# Exploring substitutions in a minibinder against precorrin-2 C(20)-methyltransferase

The target is precorrin-2 C(20)-methyltransferase from Heliobacteriaceae.

Target sequence: MLGRFYGIGVGPGDPGLLTCRAVQLLQKVPVIFTPQGKGGGEGVATTIIRDVLPAETQVVSLHLPMTGDESRLQEAWDEAARQIYEVLASGREAAFITIGDCLLFSTYGYLLKSLQKINPEIEVESVPGITSFCAAASRVNIPLAEGEEPLLIVPALRDPEELRPLLRQFPNLVLMKVASRFDGVYDLLKEEGRDKSSLFISRCGTAEEKIEKDLSRLVGQKLDYLSLLLVKQKGEEI

Starting binder sequence: DDDDDSRELLAALAEGRANGGMIIIVAPSNHDDDNDYSISIHYVDDDGNSRRRTVPGITLARLAELVAALRS

Predicted structure:
């Protein structure tokens, strides 16, 4: 009998933002798979769940490279799926955890496809998690969008100048991973009259959380990798 | 020059705007030297069903043009 498989979003950083379902499964499932951290240090997802795991729970790191080489990506997903399947085939349950939500900007979807190619009879449950931008909006009591307004989410930006036409068309934007592009984004926001209706948040929900309303104070500073901007309409007070 | 991709994207944008709550996600394409993005639109259609459309190969300038066309 195959064990069941779970995909679990563990939220953005604050363990208090774990869902009740996530906690129940984390305390039940014997094997937890997590993406391996890169550049040193412990992965954020593992840190979030550390204190809710039973002592006997096995935590396994998976190497899931970020590369443009499609065949190497597929090979990595297939190898990770084989590792997970060995656990399920033994009759044990397993989960894959990720920060935020498991079906938004996550390798979980690709991993799930590879796993289902091995055996389509695997029973799967996916548990949603609180996204970083939802947590940030809640932290500052600013709606991400209201009424019929669209919300544009930009998870990674190549060139700040690409935003210019979008700023003119969208009343609400979330710009993620802004650290390496911040000065260029700030200049653009200022030119378009939206710098004072924008908010910077980094490491939301952690002890290192930083919230800044005066974006000019951040110009030229080294900013945390886990940073985002909430961009509201011109003239909107925040 | 995929006119079909633009038409599909415009149709999804129009329906999502009519029903509110549209979330648009732009992700860089797999080609580093391109200005192309993959555009995902999450919305509720006229029948109340949750829909997700993903259209590849769209520039941000093109997305802005399509959105502007709906605001007219």
């Amino acid at each position: 009998m195959l064990g069941r498989f779970y995909g679990i979003g563990v939220g953005p950083g604050d363990p208090g933002l774990l869902t009740c379902r996530a906690v129940q499964l984390l305390q039940k499932v014997p094997v937890i798979f997590t993406p391996q951290g890169k550049g040193g240090g412990e992965g954020v997802a593992t840190t979030i769940i550390r204190d809710v795991l039973p002592a006997e729970t096995q935590v396994v790191s998976l190497h899931l490279p970020m590369t443009g080489d499609e065949s190497r990506l597929q090979e990595a997903w297939d190898e990770a799926a084989r590792q997970i399947y060995e656990v399920l085939a033994s009759g044990r349950e397993a989960a894959f955890i990720t920060i935020g939500d498991c079906l938004l900007f996550s390798t979980y979807g690709y991993l799930l496809k590879s796993l289902q190619k091995i055996n389509p009879e695997i029973e799967v449950e996916s548990v949603p998690g609180i996204t970083s931008f939802c947590a940030a909006a809640s932290r500052v009591n600013i709606p991400l969008a209201e009424g019929e307004e669209p919300l544009l989410i930009v998870p990674a930006l190549r060139d700040p100048e690409e935003l210019r036409p979008l700023l003119r068309q969208f009343p609400n934007l979330v710009l993620m991973k802004v650290a390496s592009r911040f000065d260029g984004v700030y200049d653009l926001l200022k030119e378009e009259g939206r710098d004072k209706s924008s908010l910077f948040i980094s490491r939301c929900g952690t002890a290192e959380e930083k919230i800044e309303k005066d974006l000019s104070r951040l110009v030229g500073q080294k900013l945390d990798y886990l940073s985002l901007l909430l961009v509201k309409q011109k003239g909107e007070e925040i | 020059d995929d006119d079909d991709d633009s038409r599909e994207l415009l149709a999804a944008l129009a329906e999502g705007r009519a029903n509110g709550g549209m979330i648009i996600i732009v992700a860089p394409s797999n080609h580093d030297d391109d200005n192309d993005y993959s555009i995902s639109i999450h919305y509720v259609d006229d029948d109340g069903n949750s829909r997700r459309r993903t259209v590849p190969g769209i520039t941000l300038a093109r997305l802005a043009e399509l959105v502007a066309a709906l605001r007219s």

All structures and binding effects described here are computed predictions rather than measurements.

## Round 1: L63M + A68M

In the binder's second helix, L63 rests against target L166, while A68 only grazes target Q169. The double substitution scores below the starting design, which remains the current lead. The variant cannot be placed reliably on the target, so there are no new contacts to explain the drop.

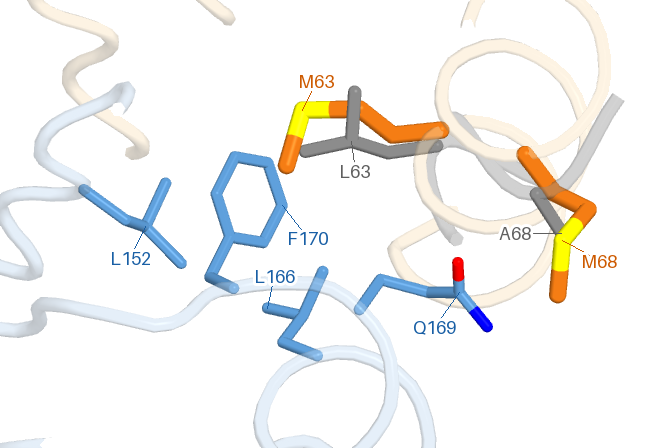
L63M + A68M near target L166, Q169 and F170, with old side chains in gray, new ones in orange and target residues in blue. Only one of the repeated predictions is pictured each time, with dashes for its possible hydrogen bonds; the discussion ignores those that don't recur across predictions.

## Round 2: H31D

Binder loop residue H31 makes a backbone hydrogen bond to target R158. Aspartate scores about level with the current lead and is not kept. D31 makes the same bond, which suggests that this backbone contact gains little from a negative side chain, despite the arginine's positive charge.

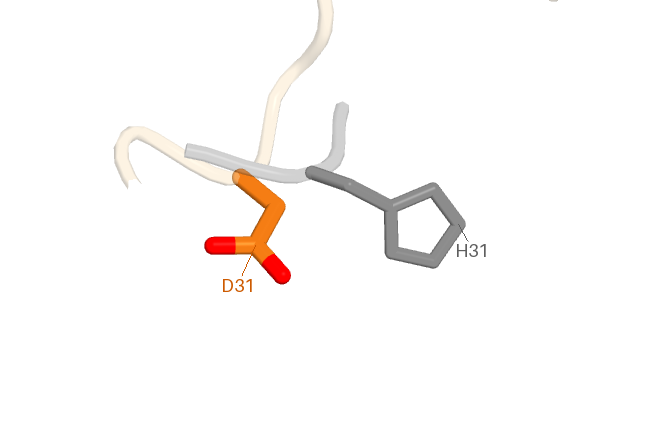
H31D, with no target residue close enough to be drawn.

## Round 3: V67W

V67, in the binder's second helix, lies against target Q169 and F170. With tryptophan here, the design scores far above the current lead and replaces it.

W67 keeps both contacts, reaches target P150 and hydrogen-bonds to the backbone of target Q169. Elsewhere, binder V26 meets target L152 and binder A68 settles against Q169, while binder S29 loses its backbone bond to target R158. The large indole ring probably fills space that valine leaves open, and it offers a hydrogen-bond donor that valine's side chain lacks.

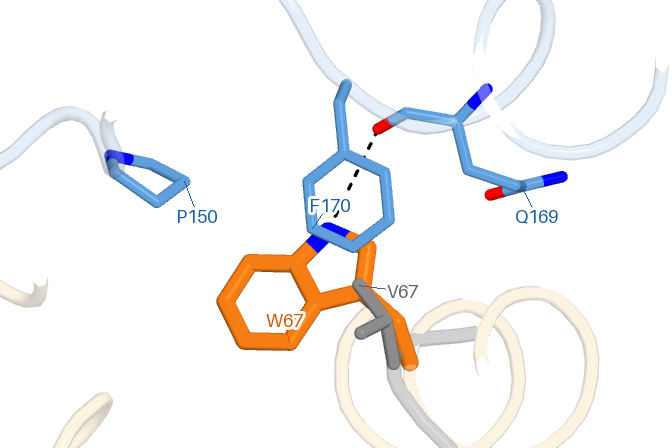
V67W beside target P150, Q169 and F170.

## Round 4: M22V + Y37K + L60R

M22, in the binder's first strand, touches target P150 and pairs its backbone with target L151. Second-strand Y37 contacts and hydrogen-bonds to target E162, and second-helix L60 lies against target E162 and L166.

The combination scores far below the current lead and is dropped. No dependable bound arrangement emerges. Positive charges might seem suited to E162, but losing aromatic and nonpolar packing may cost more than they offer. The blame cannot be assigned to any one substitution.

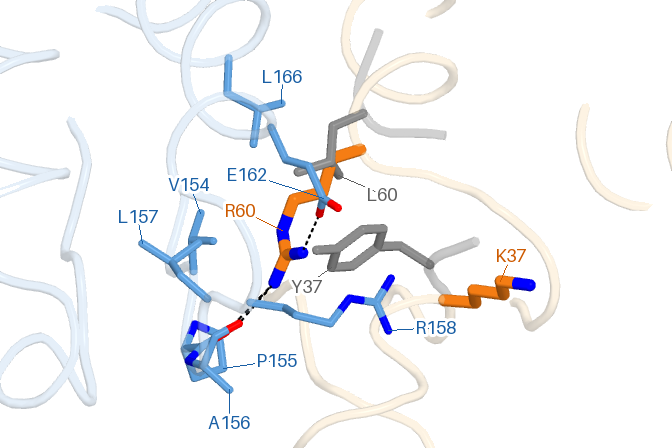
Y37K + L60R near target L157, R158, E162 and L166.

## Round 5: I24F + A61L

Binder I24 pairs its strand backbone with target L151 and I153, and its side chain meets target L152 and F170. In the binder's second helix, A61 just brushes target P165. This pair scores roughly even with the current lead, which stays.

F24 retains the old contacts and adds target P150, while L61 sits against P165. More contact evidently does not guarantee better predicted binding.

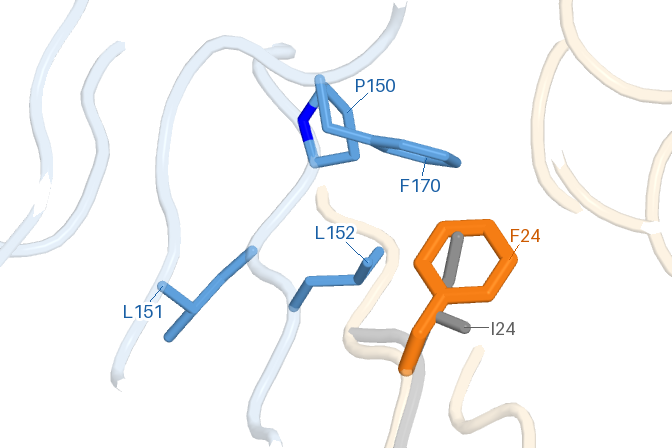
I24F among target P150, L151, L152 and F170.

## Round 6: G16A + I23M + D32P

First-strand I23 contacts target I153, whereas binder G16 in the first helix and D32 in a loop have no stable target partner. Scoring above the current lead, this variant takes its place.

M23 still contacts I153, A16 has no stable partner, and P32 grazes target R158. Binder S29 regains its backbone bond to R158. Alanine may steady the helix and proline may restrict the loop, although the separate contributions are unknown.

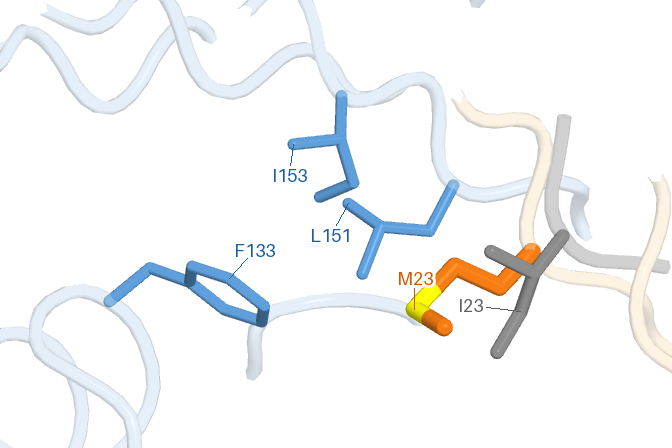
I23M beside target F133, L151 and I153.

## Round 7: L60F

In the binder's second helix, L60 nestles against target E162 and L166. Phenylalanine scores below the current lead, so leucine stays. F60 keeps both contacts and adds target L163, so lost contact is not the explanation. The rigid ring may fit this site less comfortably than leucine's smaller, branched side chain.

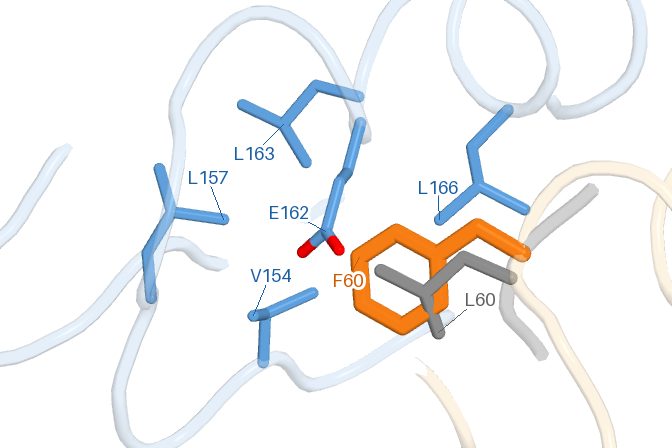
L60F near target L157, E162, L163 and L166.

## Round 8: V26M + H31E + A68H

Binder V26 pairs its strand backbone with target I153, loop residue H31 has a backbone bond to target R158, and helical A68 touches target Q169. Together the substitutions score below the current lead, and none is retained.

M26 preserves the pairing and contacts target L152, V154 and L166. H68 adds a hydrogen bond to Q169, but E31 loses the bond to R158 and only skims that residue. That loss, or crowding by the larger side chains, could outweigh the additions.

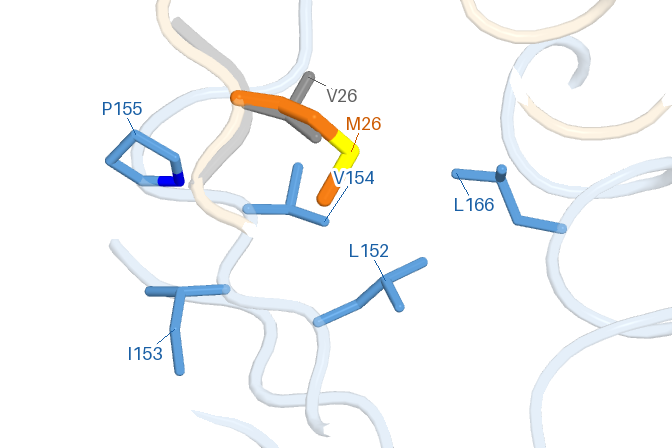
V26M among target L152, I153, V154, P155 and L166.

## Round 9: I25V + A27E

Both positions lie in the binder's first strand, where I25 meets target F105 and I153 and A27 has no lasting target contact. The result scores above the current lead, and both substitutions carry forward.

Although smaller, V25 keeps those partners and adds target P155, perhaps because the strand seats more closely. E27 makes no lasting contact, but its charge could act at a distance, so valine cannot take sole credit.

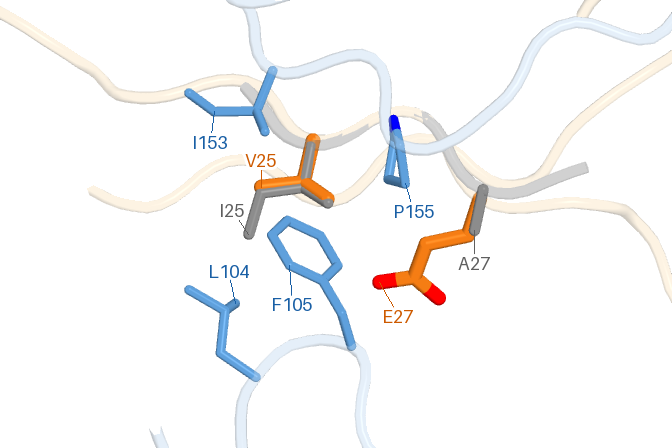
I25V + A27E with target L104, F105, I153 and P155.

## Round 10: G20K + G21H + P32E

In the loop before the binder's first strand, G20 lightly touches target E148, and G21 brushes target E148 and E149. Binder P32, in the next loop, skims target R158. This set scores below the current lead and is discarded.

Neither K20 nor H21 engages the acidic target residues. E32 still only skims R158, though binder H31 gains a backbone bond to it. The glycines and proline may support loop shapes that matter more than placing opposite charges nearby.

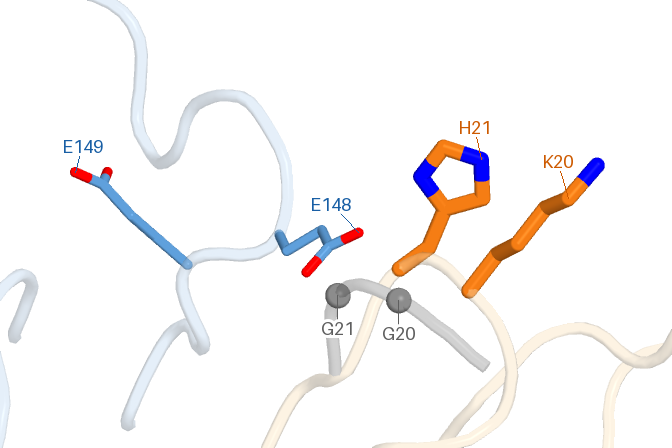
G20K + G21H near target E148 and E149.

## Round 11: M23Q + V25I + I41V

Along the binder's first strand, M23 contacts target I153, and V25 contacts target F105, I153 and P155. Second-strand I41 has no consistent target partner. The variant scores below the current lead, which is retained.

Q23 makes only glancing contact with target L151 and I153, I25 loses P155, and V41 stays out of the interface. Poorer nonpolar packing along the strand is a plausible cause, though I41V could also affect the binder's own fold.

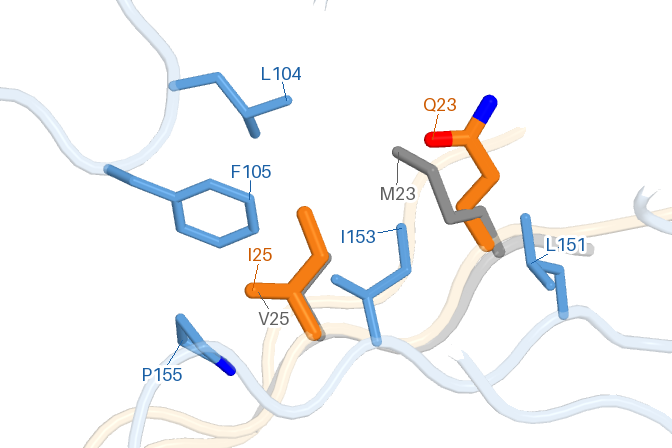
M23Q + V25I beside target F105, L151, I153 and P155.

## Round 12: M22L + V25F + D36M

Binder M22 touches target P150 and pairs with the backbone of target L151. Further along that strand, V25 meets target F105, I153 and P155, while binder loop residue D36 makes a backbone bond to target R158. The new design scores on a par with the current lead and is not adopted.

L22 preserves methionine's contacts, F25 trades P155 for target L104, and M36 loses the bond. Binder M23, V26 and D34 gain contact with target L151, P155 and R158, respectively, while binder L63 loses target L166. The gains and losses may cancel.

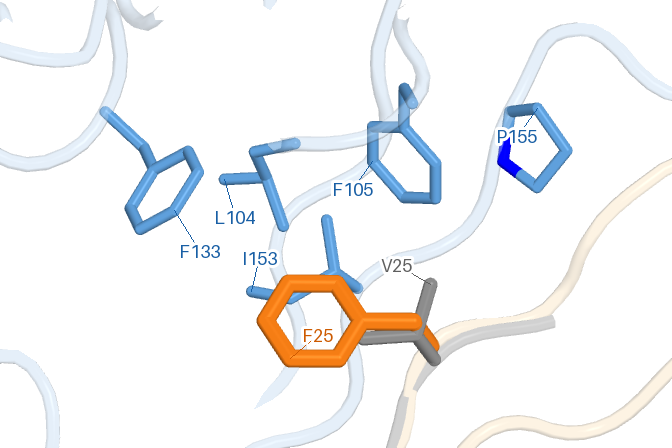
V25F among target L104, F105, F133, I153 and P155.

## Round 13: D1S + D36T + A61Q

D1, at the binder's N terminus, has no stable target contact. Loop residue D36 has its backbone bond to target R158, and helical A61 scarcely reaches target P165. These substitutions score above the current lead, and all are kept.

Q61 now rests against P165, while S1 and T36 have no stable partners. Binder M23, V25 and V26 gain contact with target L151, L104 and P155, respectively. Closer seating of both helix and strand may explain the gain, but no substitution is tested alone.

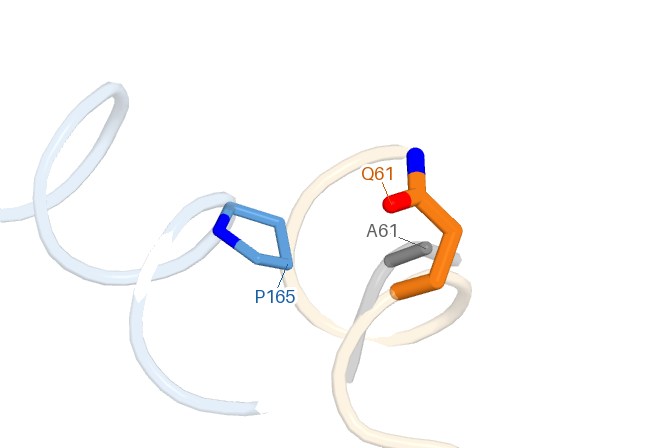
A61Q beside target P165.

## Round 14: Q61F

Q61, in the binder's second helix, leans on target P165. Phenylalanine scores about the same as the current lead, so glutamine remains. F61 contacts the same proline, suggesting that an aromatic ring adds little once the side chain is long enough to reach it.

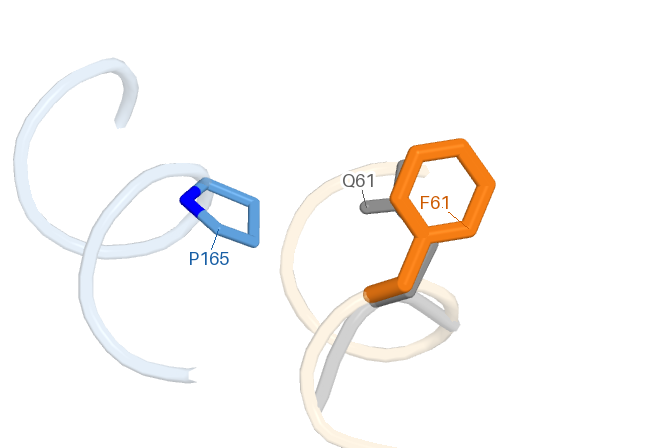
Q61F beside target P165.

## Round 15: G21L + L60Y

Binder loop residue G21 grazes target E148 and E149, and helical L60 sits against target L157, E162 and L166. The pair scores far below the current lead and is set aside.

L21 has no lasting target contact, and Y60 keeps E162 and L166 but loses L157. Binder Y37 also stops packing against L157 and E162, meeting target R158 instead. The bulkier Y60 may displace Y37, although losing glycine's flexibility at position 21 could contribute too.

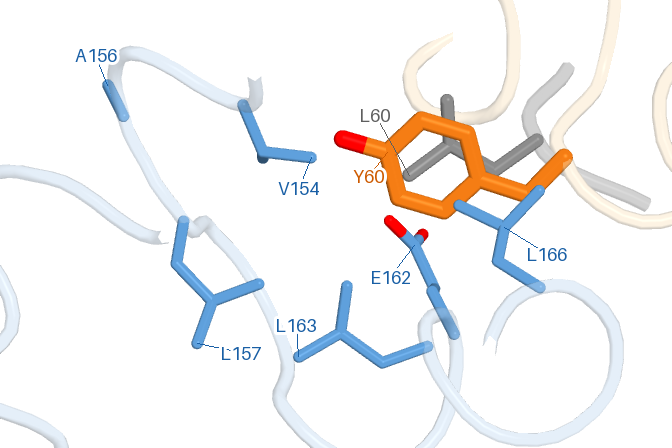
L60Y near target L157, E162, L163 and L166.

## The final design

The best design comes from round 13 and scores far above the start, with a confidently predicted interface. It carries D1S + G16A + I23M + I25V + A27E + D32P + D36T + A61Q + V67W.

Final binder sequence: SDDDDSRELLAALAEARANGGMMIVVEPSNHPDDNTYSISIHYVDDDGNSRRRTVPGITLQRLAELWAALRS

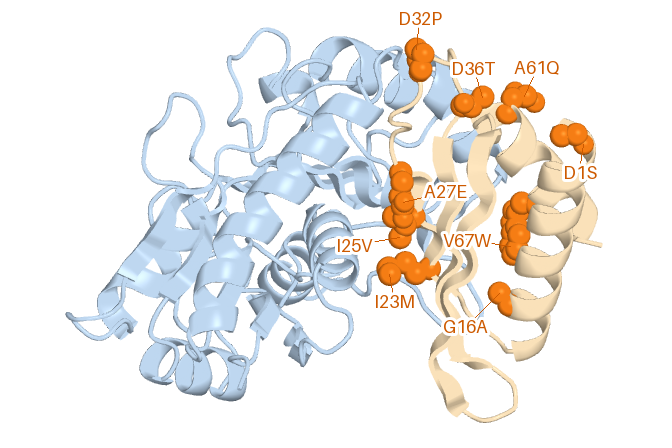
The whole final complex, with the target in pale blue, the binder in pale orange and side chains that differ from the start as orange spheres.

## What this target wants from a binder

The predictions favor a binder strand whose positions 22, 24 and 26 pair with the backbone of target L151 and I153. Its side chains are nonpolar and moderate in size: M23 meets target F133, L151 and I153, and V25 meets target L104, F105 and I153. Variants with phenylalanine at binder position 24 or 25 bring no net benefit.

On the binder's second helix, the clearest predicted preference is for tryptophan at position 67, covering target P150, Q169 and F170 and bonding to the Q169 backbone. Leucine is favored at binder position 60, where it shares target L157 and E162 with binder Y37. Binder L63, A64, A68 and R71 extend the interface along target P165 to F170, and position 61 accepts either glutamine or phenylalanine.

The predictions argue against phenylalanine at binder position 60, and combinations containing tyrosine or arginine there score far below their leads. More tentatively, since these substitutions come only in groups, they discourage replacing the binder's glycines at 20 and 21, making position 23 polar, or exchanging Y37 for lysine.